The target was CopZ, a small chaperone protein that carries copper inside bacterial cells.

Target sequence: MQVFNVQGMSCGHCVKAITQALQAKDPAASVRIDLAAKEVGVESTLTVDQVIAAISEEGYDVKVA

The binder was an antibody Fv, numbered here sequentially along each chain.

Starting design: VH: QVQLVQSGAEVKKPGSSVKVSCKASGGSLSDFKISWVRQAPGQGLEWMGWIMPIIDITNYAQKFQGRVIITADESSNTAYMELNSLKSEDTAVYYCAKSNLLEQDGDRYEPTSYLDIWGQGTMVTVSS VL: DIVLTQTPLSLPVSLGDQASISCRSSQSLLDVFGTYQLHWYLQKPGQSPKLLIYKASNRASGVPDRFSGSGSGTDFTLKISRVEAEDLGVYFCSQSLSRLTYTFGAGTKLELK

Predicted starting complex, target first:
Amino acid sequence: MQVFNVQGMSCGHCVKAITQALQAKDPAASVRIDLAAKEVGVESTLTVDQVIAAISEEGYDVKVA
Amino acid sequence: QVQLVQSGAEVKKPGSSVKVSCKASGGSLSDFKISWVRQAPGQGLEWMGWIMPIIDITNYAQKFQGRVIITADESSNTAYMELNSLKSEDTAVYYCAKSNLLEQDGDRYEPTSYLDIWGQGTMVTVSS
Amino acid sequence: DIVLTQTPLSLPVSLGDQASISCRSSQSLLDVFGTYQLHWYLQKPGQSPKLLIYKASNRASGVPDRFSGSGSGTDFTLKISRVEAEDLGVYFCSQSLSRLTYTFGAGTKLELK
Repeated sequence: MQVFNVQGMSCGHCVKAITQALQAKDPAASVRIDLAAKEVGVESTLTVDQVIAAISEEGYDVKVA
Repeated sequence: QVQLVQSGAEVKKPGSSVKVSCKASGGSLSDFKISWVRQAPGQGLEWMGWIMPIIDITNYAQKFQGRVIITADESSNTAYMELNSLKSEDTAVYYCAKSNLLEQDGDRYEPTSYLDIWGQGTMVTVSS
Repeated sequence: DIVLTQTPLSLPVSLGDQASISCRSSQSLLDVFGTYQLHWYLQKPGQSPKLLIYKASNRASGVPDRFSGSGSGTDFTLKISRVEAEDLGVYFCSQSLSRLTYTFGAGTKLELK
């Protein structure tokens, strides 16, 4: 499982956008988002760079935790 | 309360196609993953495939790949399952069922995949 | 594909009996977040299946507390502490570990002796 710190996540809409962006690239992706911790946990076939790109394209500042 | 209401029973000839509808009320298809599950008379449950309408992605069970087409129309809040090249073995009750795309537990969110609401079922009979 | 094996296939009971239904998976159903993606459905005669237990042990809304789910890894159990007439029907386990493909057990028919 890869964990990312994501800035700018403040509500359920942000969670939905990030989850859907990852599932569009890998429908089997396991995603867990913690708003208080500002963390996105991902288990998927995507590389670290592909995950960062998908989250960044939604407008969020993302880095490896 | 979310409800899924399916189209009525159908009688079909071998070689034809059937298209079953599944209309949601009390919620939006854009928040759901819709699965189709069938049950032949006296038999168990067989998952056929699902659609995520919001991103228009489908996945089909290998057994049905090439014969099943699952679609959704968000404007009518309705999902569809079309099964082509029908055989007598396709005689079954066809169910649609939904899962929520997200489940919240405090500040934590994750997708769900269990089927919490089922349609009433649509009997499809294939006979000559 | 993940294979689910239910035992028994038929479970004759008297009302008031305790009942226990087993579901064994061909591989662990523990996901990366530490959750078991194993679910139970009840199909009463002439009805659609209904969600009973999700994620191994959580009762769905409206499900009486006489139903309990347990297990870990590959072995899961549904228990009914005191069978009532409304509990009769076919119980299916199901897995959703990959989120791509789902499978069902063959079912366990709970029926009167």

The site covered the target's helix around Gly12 to Ala24, the following loop, and the strand from Ser30 to Asp34 with its neighbours. All structures and binding effects described here were predicted, not measured. Each trial modified the working design, the best so far, and its replacements were discarded unless noted.

## Trial 1

Asparagine went in place of heavy Ser30, which grazed target Lys16. Modelled with the target, the variant seemed no different as a binder. Asparagine made no steady contact, suggesting a peripheral position, while elsewhere light Thr35 gained a hydrogen bond to target Arg32 and heavy Tyr109 lost target Gly12.

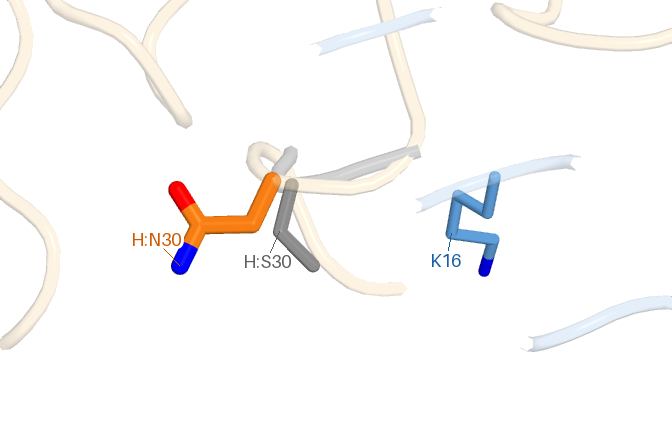
Asparagine (orange) in place of heavy Ser30 (gray), with target Lys16 (blue). Only one of the repeated predictions is pictured each time, with dashes for its possible hydrogen bonds; some don't hold up in repeat predictions, and the text doesn't count them.

## Trial 2

Valine went in place of heavy Ile55, leucine of heavy Tyr109, asparagine of light Phe33 and glycine of light Leu100. The originals touched, respectively, the target's Gln23 and Ala24; Gly12, Val15, Ile33 and Leu35; Met1, Ser30 to Arg32 and Gly41; and Pro27 and Ala28. With these in place, predicted binding was far weaker. No reliable pose emerged, perhaps because so much nonpolar surface disappeared together.

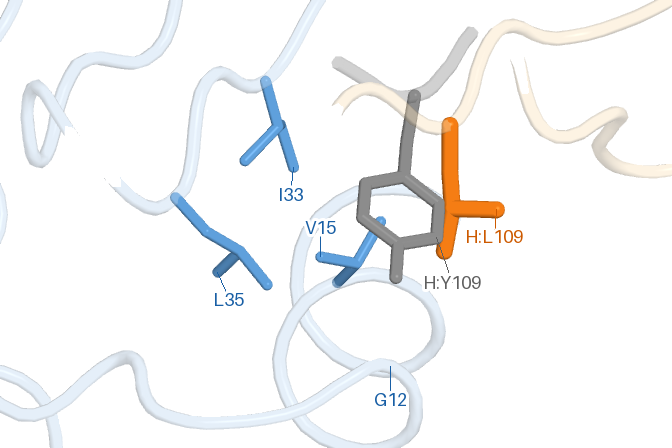
Leucine in place of heavy Tyr109, overlaid on the earlier pose, with target Val15, Ile33 and Leu35.

## Trial 3

Valine went in place of heavy Arg108, which lay against target Arg32 and Asp34. Computed affinity came out far ahead, and this became the working design. Valine kept both contacts, probably benefiting from the removal of a positive charge beside Arg32.

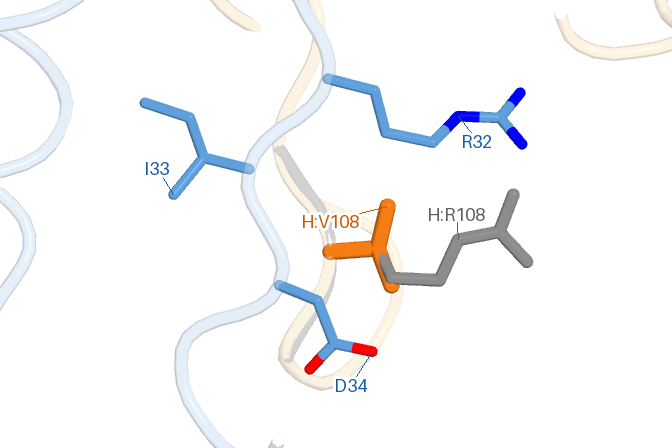
Valine in place of heavy Arg108, with target Arg32 and Asp34.

## Trial 4

Lysine went in place of heavy Met52, which rested on target Gln23. The modelled variant seemed a weaker binder. Lysine hydrogen-bonded to Gln23, which in this setting may not have repaid the cost of drawing its charge out of water.

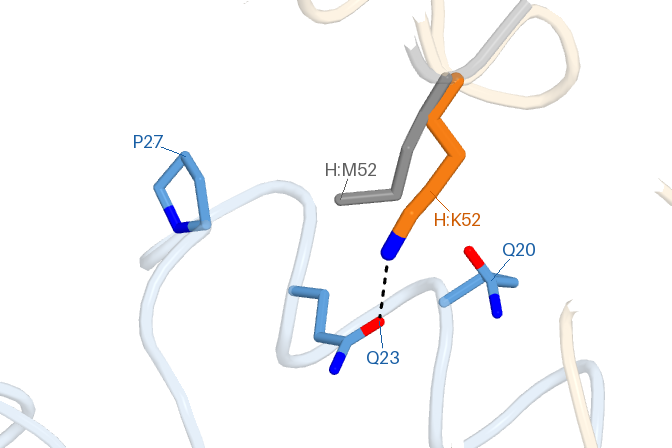
Lysine in place of heavy Met52, with target Gln23 and Pro27.

## Trial 5

Isoleucine went in place of heavy Asp107, histidine of heavy Tyr109, alanine of light Val32 and glycine of light Ser98. The heavy pair contacted the target's Val15, Ile33, Leu35 and Ala36, and the light pair its Met1, Glu43 and, faintly, Ala28. Predicted binding was far weaker. The complex could not be placed confidently, and no single replacement could be blamed.

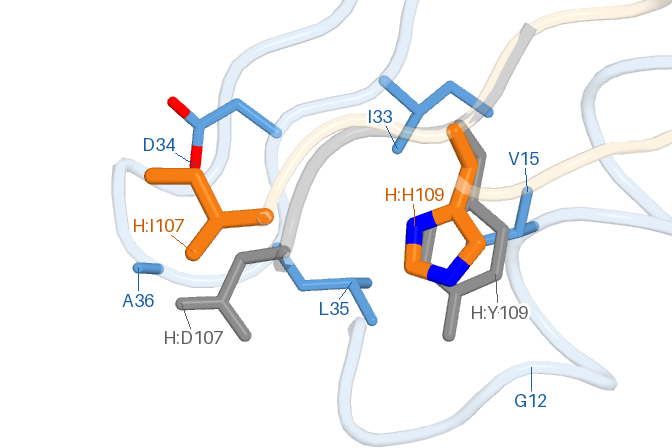
Histidine and isoleucine in place of heavy Tyr109 and Asp107, with target Val15, Leu35 and Ala36.

## Trial 6

Asparagine went in place of heavy Asp107, which touched target Ala36 and shared a backbone hydrogen bond with target Leu35. Computed affinity came out even. Both contacts survived, so the negative charge appeared dispensable.

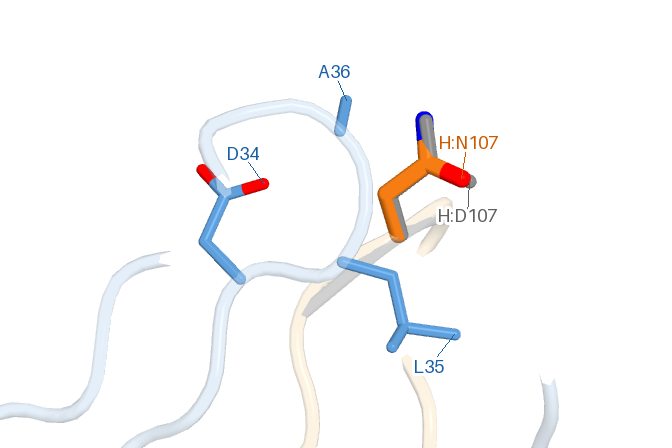
Asparagine in place of heavy Asp107, with target Leu35 and Ala36.

## Trial 7

Lysine went in place of the same heavy Asp107, beside target Leu35 and Ala36. In the model, this variant seemed a weaker binder. Lysine kept the old contacts and added packing against Leu35, so contacts alone did not explain the decline.

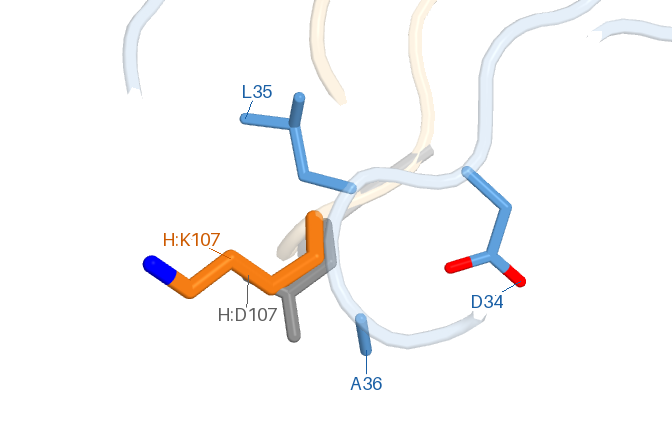
Lysine in place of heavy Asp107, with target Asp34, Leu35 and Ala36.

## Trial 8

Glycine went in place of heavy Glu110, the salt-bridge partner of target Arg32. With glycine there, predicted binding was far weaker than for the working design. No dependable pose remained; the likely causes were lost charge pairing, a floppier loop, or both.

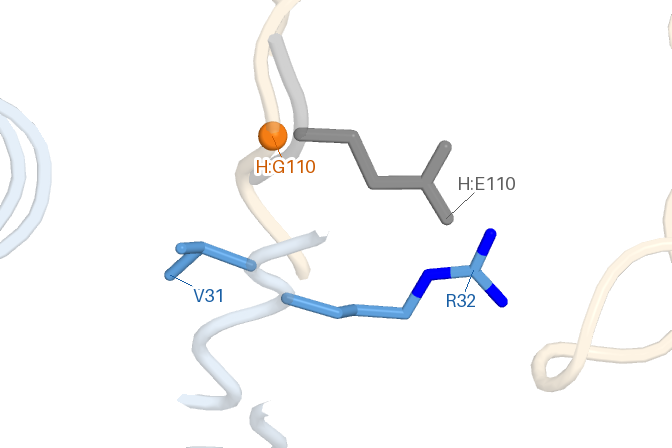
Glycine in place of heavy Glu110, with target Val31 and Arg32.

## Trial 9

Isoleucine went in place of heavy Tyr109, which covered target Val15 and Leu35 and paired its backbone with target Ile33. Computed affinity fell far behind. All these contacts persisted, but a compact, branched side chain may have covered the nonpolar patch less well than a broad ring.

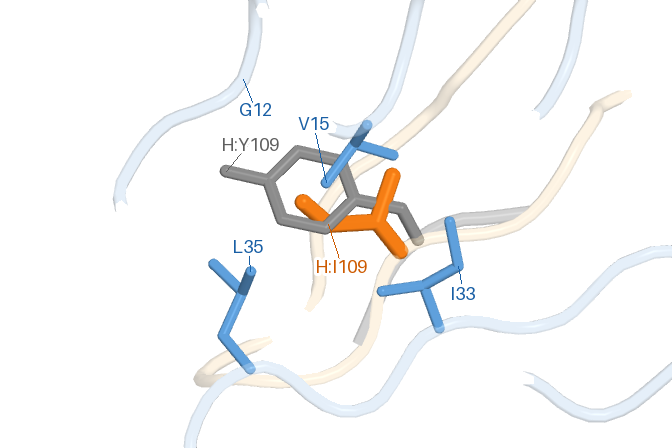
Isoleucine in place of heavy Tyr109, with target Val15, Ile33 and Leu35.

## Trial 10

In the heavy chain, glycine went in place of Asp31, leucine of Ile57, leucine of Val108 and glutamine of Tyr109. Asp31 formed a salt bridge with target Lys16, Ile57 touched target Ala24 and Pro27, and the others lined the target's strand. The modelled variant seemed a far weaker binder. Its pose was uncertain, with the lost ring and salt bridge both plausible causes.

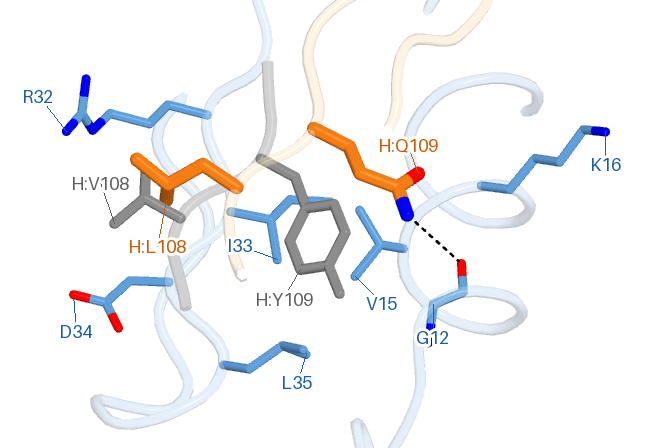
Glutamine and leucine in place of heavy Tyr109 and Val108, with target Val15, Arg32 and Leu35.

## Trial 11

Tyrosine went in place of light Phe33, which nestled among target Met1, Ser30, Val31, Arg32 and Gly41. With tyrosine there, predicted binding was far weaker. It hydrogen-bonded to target Ser30 but lost Val31, Gly41 and a backbone hydrogen bond to Arg32, suggesting that the hydroxyl displaced a snugly fitted ring.

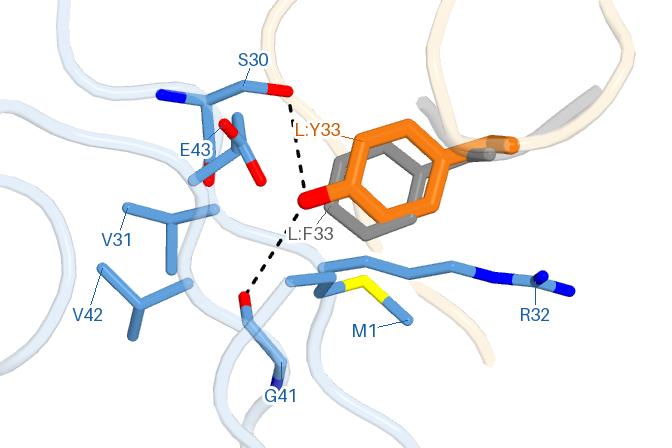
Tyrosine in place of light Phe33, with target Met1, Ser30, Arg32 and Gly41.

## Trial 12

In the heavy chain, lysine went in place of Met52, asparagine of Asp107, tryptophan of Tyr109 and valine of Pro111. The originals touched, respectively, the target's Gln23; Leu35 and Ala36; Val15, Ile33 and Leu35; and Val31. Computed affinity came out ahead, and all four were carried forward.

Tryptophan also reached target Gly12. Valine formed a backbone hydrogen bond with target Val31, plausibly using the amide hydrogen that proline lacks. Lysine bonded to target Gln23 and the Pro27 backbone, while heavy Ile55 lost target Ala24. Since the lysine alone had been unfavorable and the asparagine neutral, the other two were the likelier contributors, though neither was isolated.

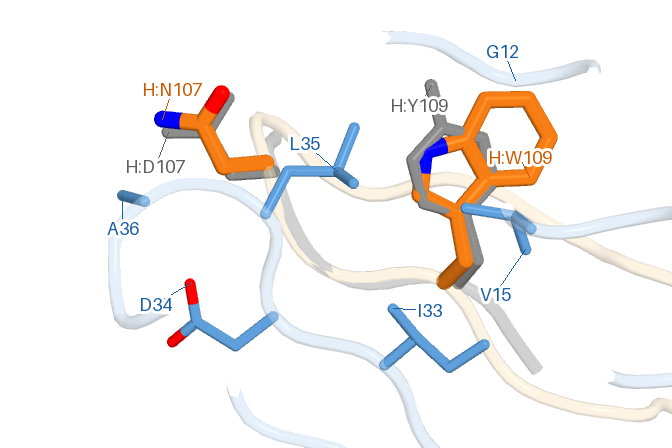
Tryptophan and asparagine in place of heavy Tyr109 and Asp107, with target Gly12, Val15 and Leu35.

## Trial 13

In the heavy chain, threonine went in place of Trp50, serine of Ile57, glutamine of Leu102 and tryptophan of Glu110. Trp50 brushed target Pro27, Ile57 and Leu102 lay along the target's helix, and Glu110 paired with target Arg32. The modelled variant seemed a far weaker binder. It found no convincing pose, perhaps from losing nonpolar packing and a salt bridge together.

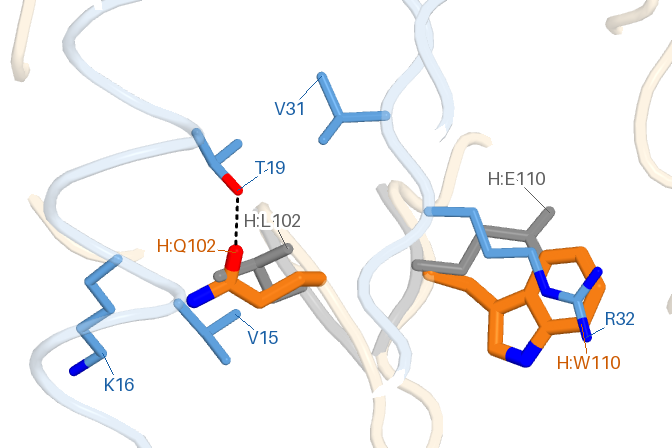
Glutamine and tryptophan in place of heavy Leu102 and Glu110, with target Val15, Thr19 and Arg32.

## Trial 14

Glycine went in place of heavy Lys33, which had no steady target contact. Predicted binding was stronger, and this became the working design. Glycine made no contact either, but heavy Ile55 regained target Ala24. Removing bulk or charge may have let neighbouring loops settle.

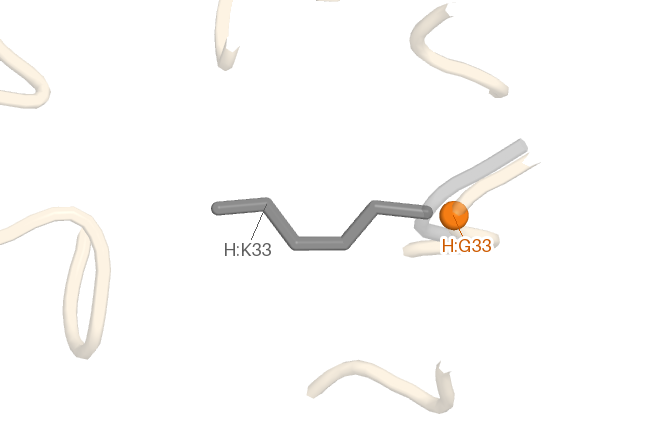
Glycine in place of heavy Lys33, with no target residue near enough to draw.

## Trial 15

Glutamine went in place of heavy Ser30, by then without a lasting target contact. Computed affinity came out even. Glutamine also stayed clear of the target, again suggesting a peripheral position.

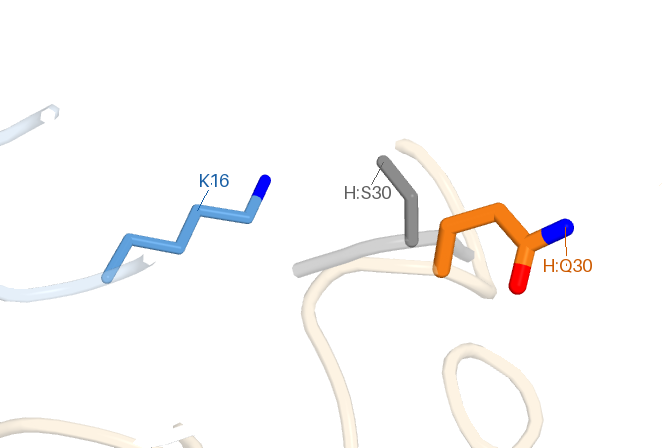
Glutamine in place of heavy Ser30, with target Lys16.

## Trial 16

Methionine went in place of heavy Lys52, arginine of heavy Val108, tyrosine of heavy Trp109 and isoleucine of light Val32. The outgoing residues touched, respectively, the target's Pro27; Arg32 and Asp34; Gly12, Val15, Ile33 and Leu35; and Glu43. The modelled variant seemed a far weaker binder. No trustworthy pose emerged; renewed repulsion from target Arg32 would fit trial 3, although the other replacements could have contributed.

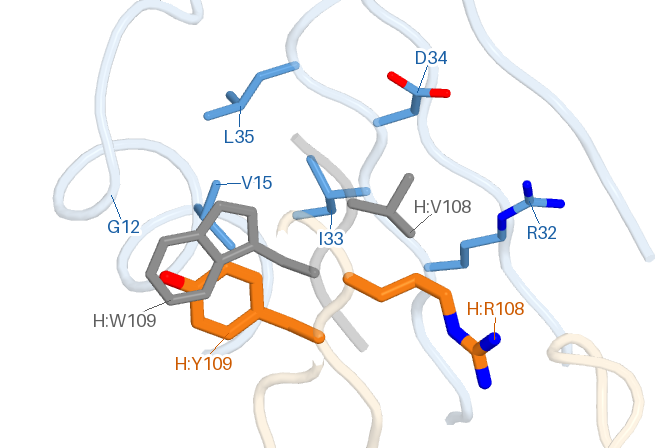
Tyrosine and arginine in place of heavy Trp109 and Val108, with target Val15, Arg32 and Leu35.

## Trial 17

Glycine went in place of light Arg99, which hydrogen-bonded to target Ser30. Predicted binding stayed about the same. Glycine only skimmed target Ala28, while heavy Glu110 gained packing against target Arg32 and heavy Val111 lost target Ser30. The hydrogen bond apparently mattered little, or these shifts compensated.

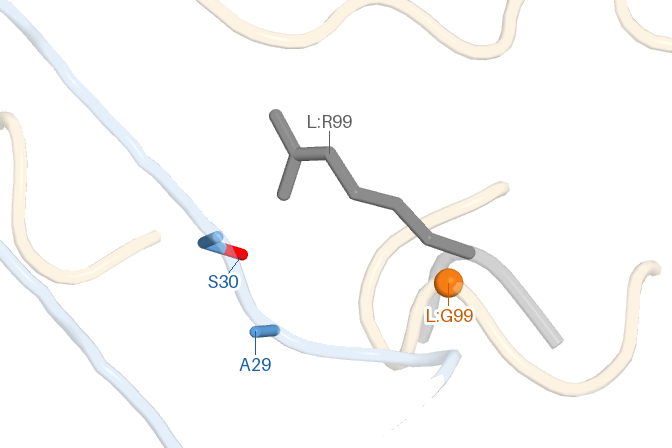
Glycine in place of light Arg99, with target Ala29 and Ser30.

## Trial 18

Isoleucine went in place of heavy Val111, which touched target Ser30 and paired with the target's Val31 backbone. Computed affinity came out behind. Isoleucine additionally reached target Thr19 and Gln23, and heavy Glu110 and light Phe33 gained contacts with target Arg32. However, heavy Lys52 lost its bond to target Pro27, hinting at crowding.

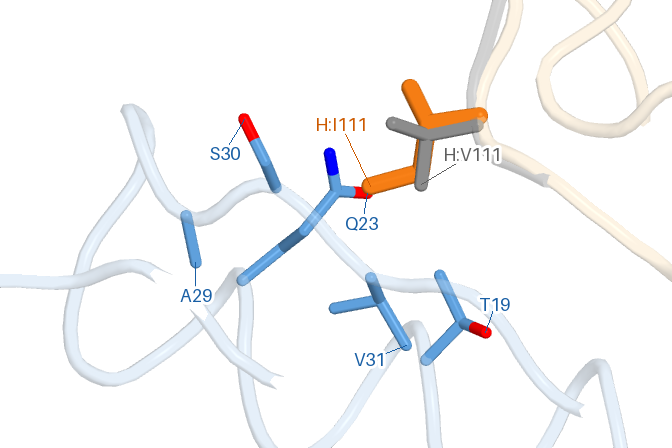
Isoleucine in place of heavy Val111, with target Thr19, Gln23 and Val31.

## What the target wanted

The best design came from trial 14, with a confidently modelled interface and predicted binding far stronger than at the start. Its replacements, all in the heavy chain, left Gly33, Lys52, Asn107, Val108, Trp109 and Val111.

Final design: VH: QVQLVQSGAEVKKPGSSVKVSCKASGGSLSDFGISWVRQAPGQGLEWMGWIKPIIDITNYAQKFQGRVIITADESSNTAYMELNSLKSEDTAVYYCAKSNLLEQDGNVWEVTSYLDIWGQGTMVTVSS VL: DIVLTQTPLSLPVSLGDQASISCRSSQSLLDVFGTYQLHWYLQKPGQSPKLLIYKASNRASGVPDRFSGSGSGTDFTLKISRVEAEDLGVYFCSQSLSRLTYTFGAGTKLELK

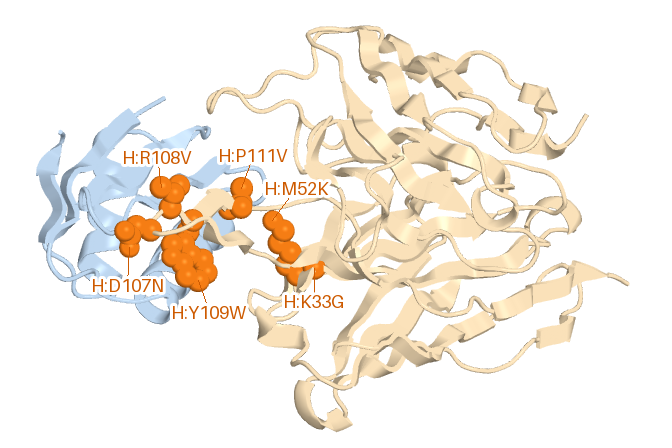
The final complex, with the target pale blue, the binder pale orange and changed side chains as orange spheres.

The predictions favored a heavy-chain loop pairing its backbone with the target's strand through positions 107, 109 and 111. They preferred aspartate or asparagine at heavy 107, uncharged valine at 108, a large aromatic at 109 and valine at 111, with phenylalanine at light 33 and glycine at heavy 33. Heavy Glu110 seemed worth keeping, although its salt bridge was absent from the final model. Heavy Ile54, Ile55, Ile57 and Leu102 covered the target's helix, and heavy Asp31 paired with target Lys16, but none was tested alone.

The predictions argued against arginine at heavy 108, lysine at 107, isoleucine at 109 or 111, glycine at 110 and a hydroxyl on light Phe33. Added contacts alone were a poor guide to predicted affinity.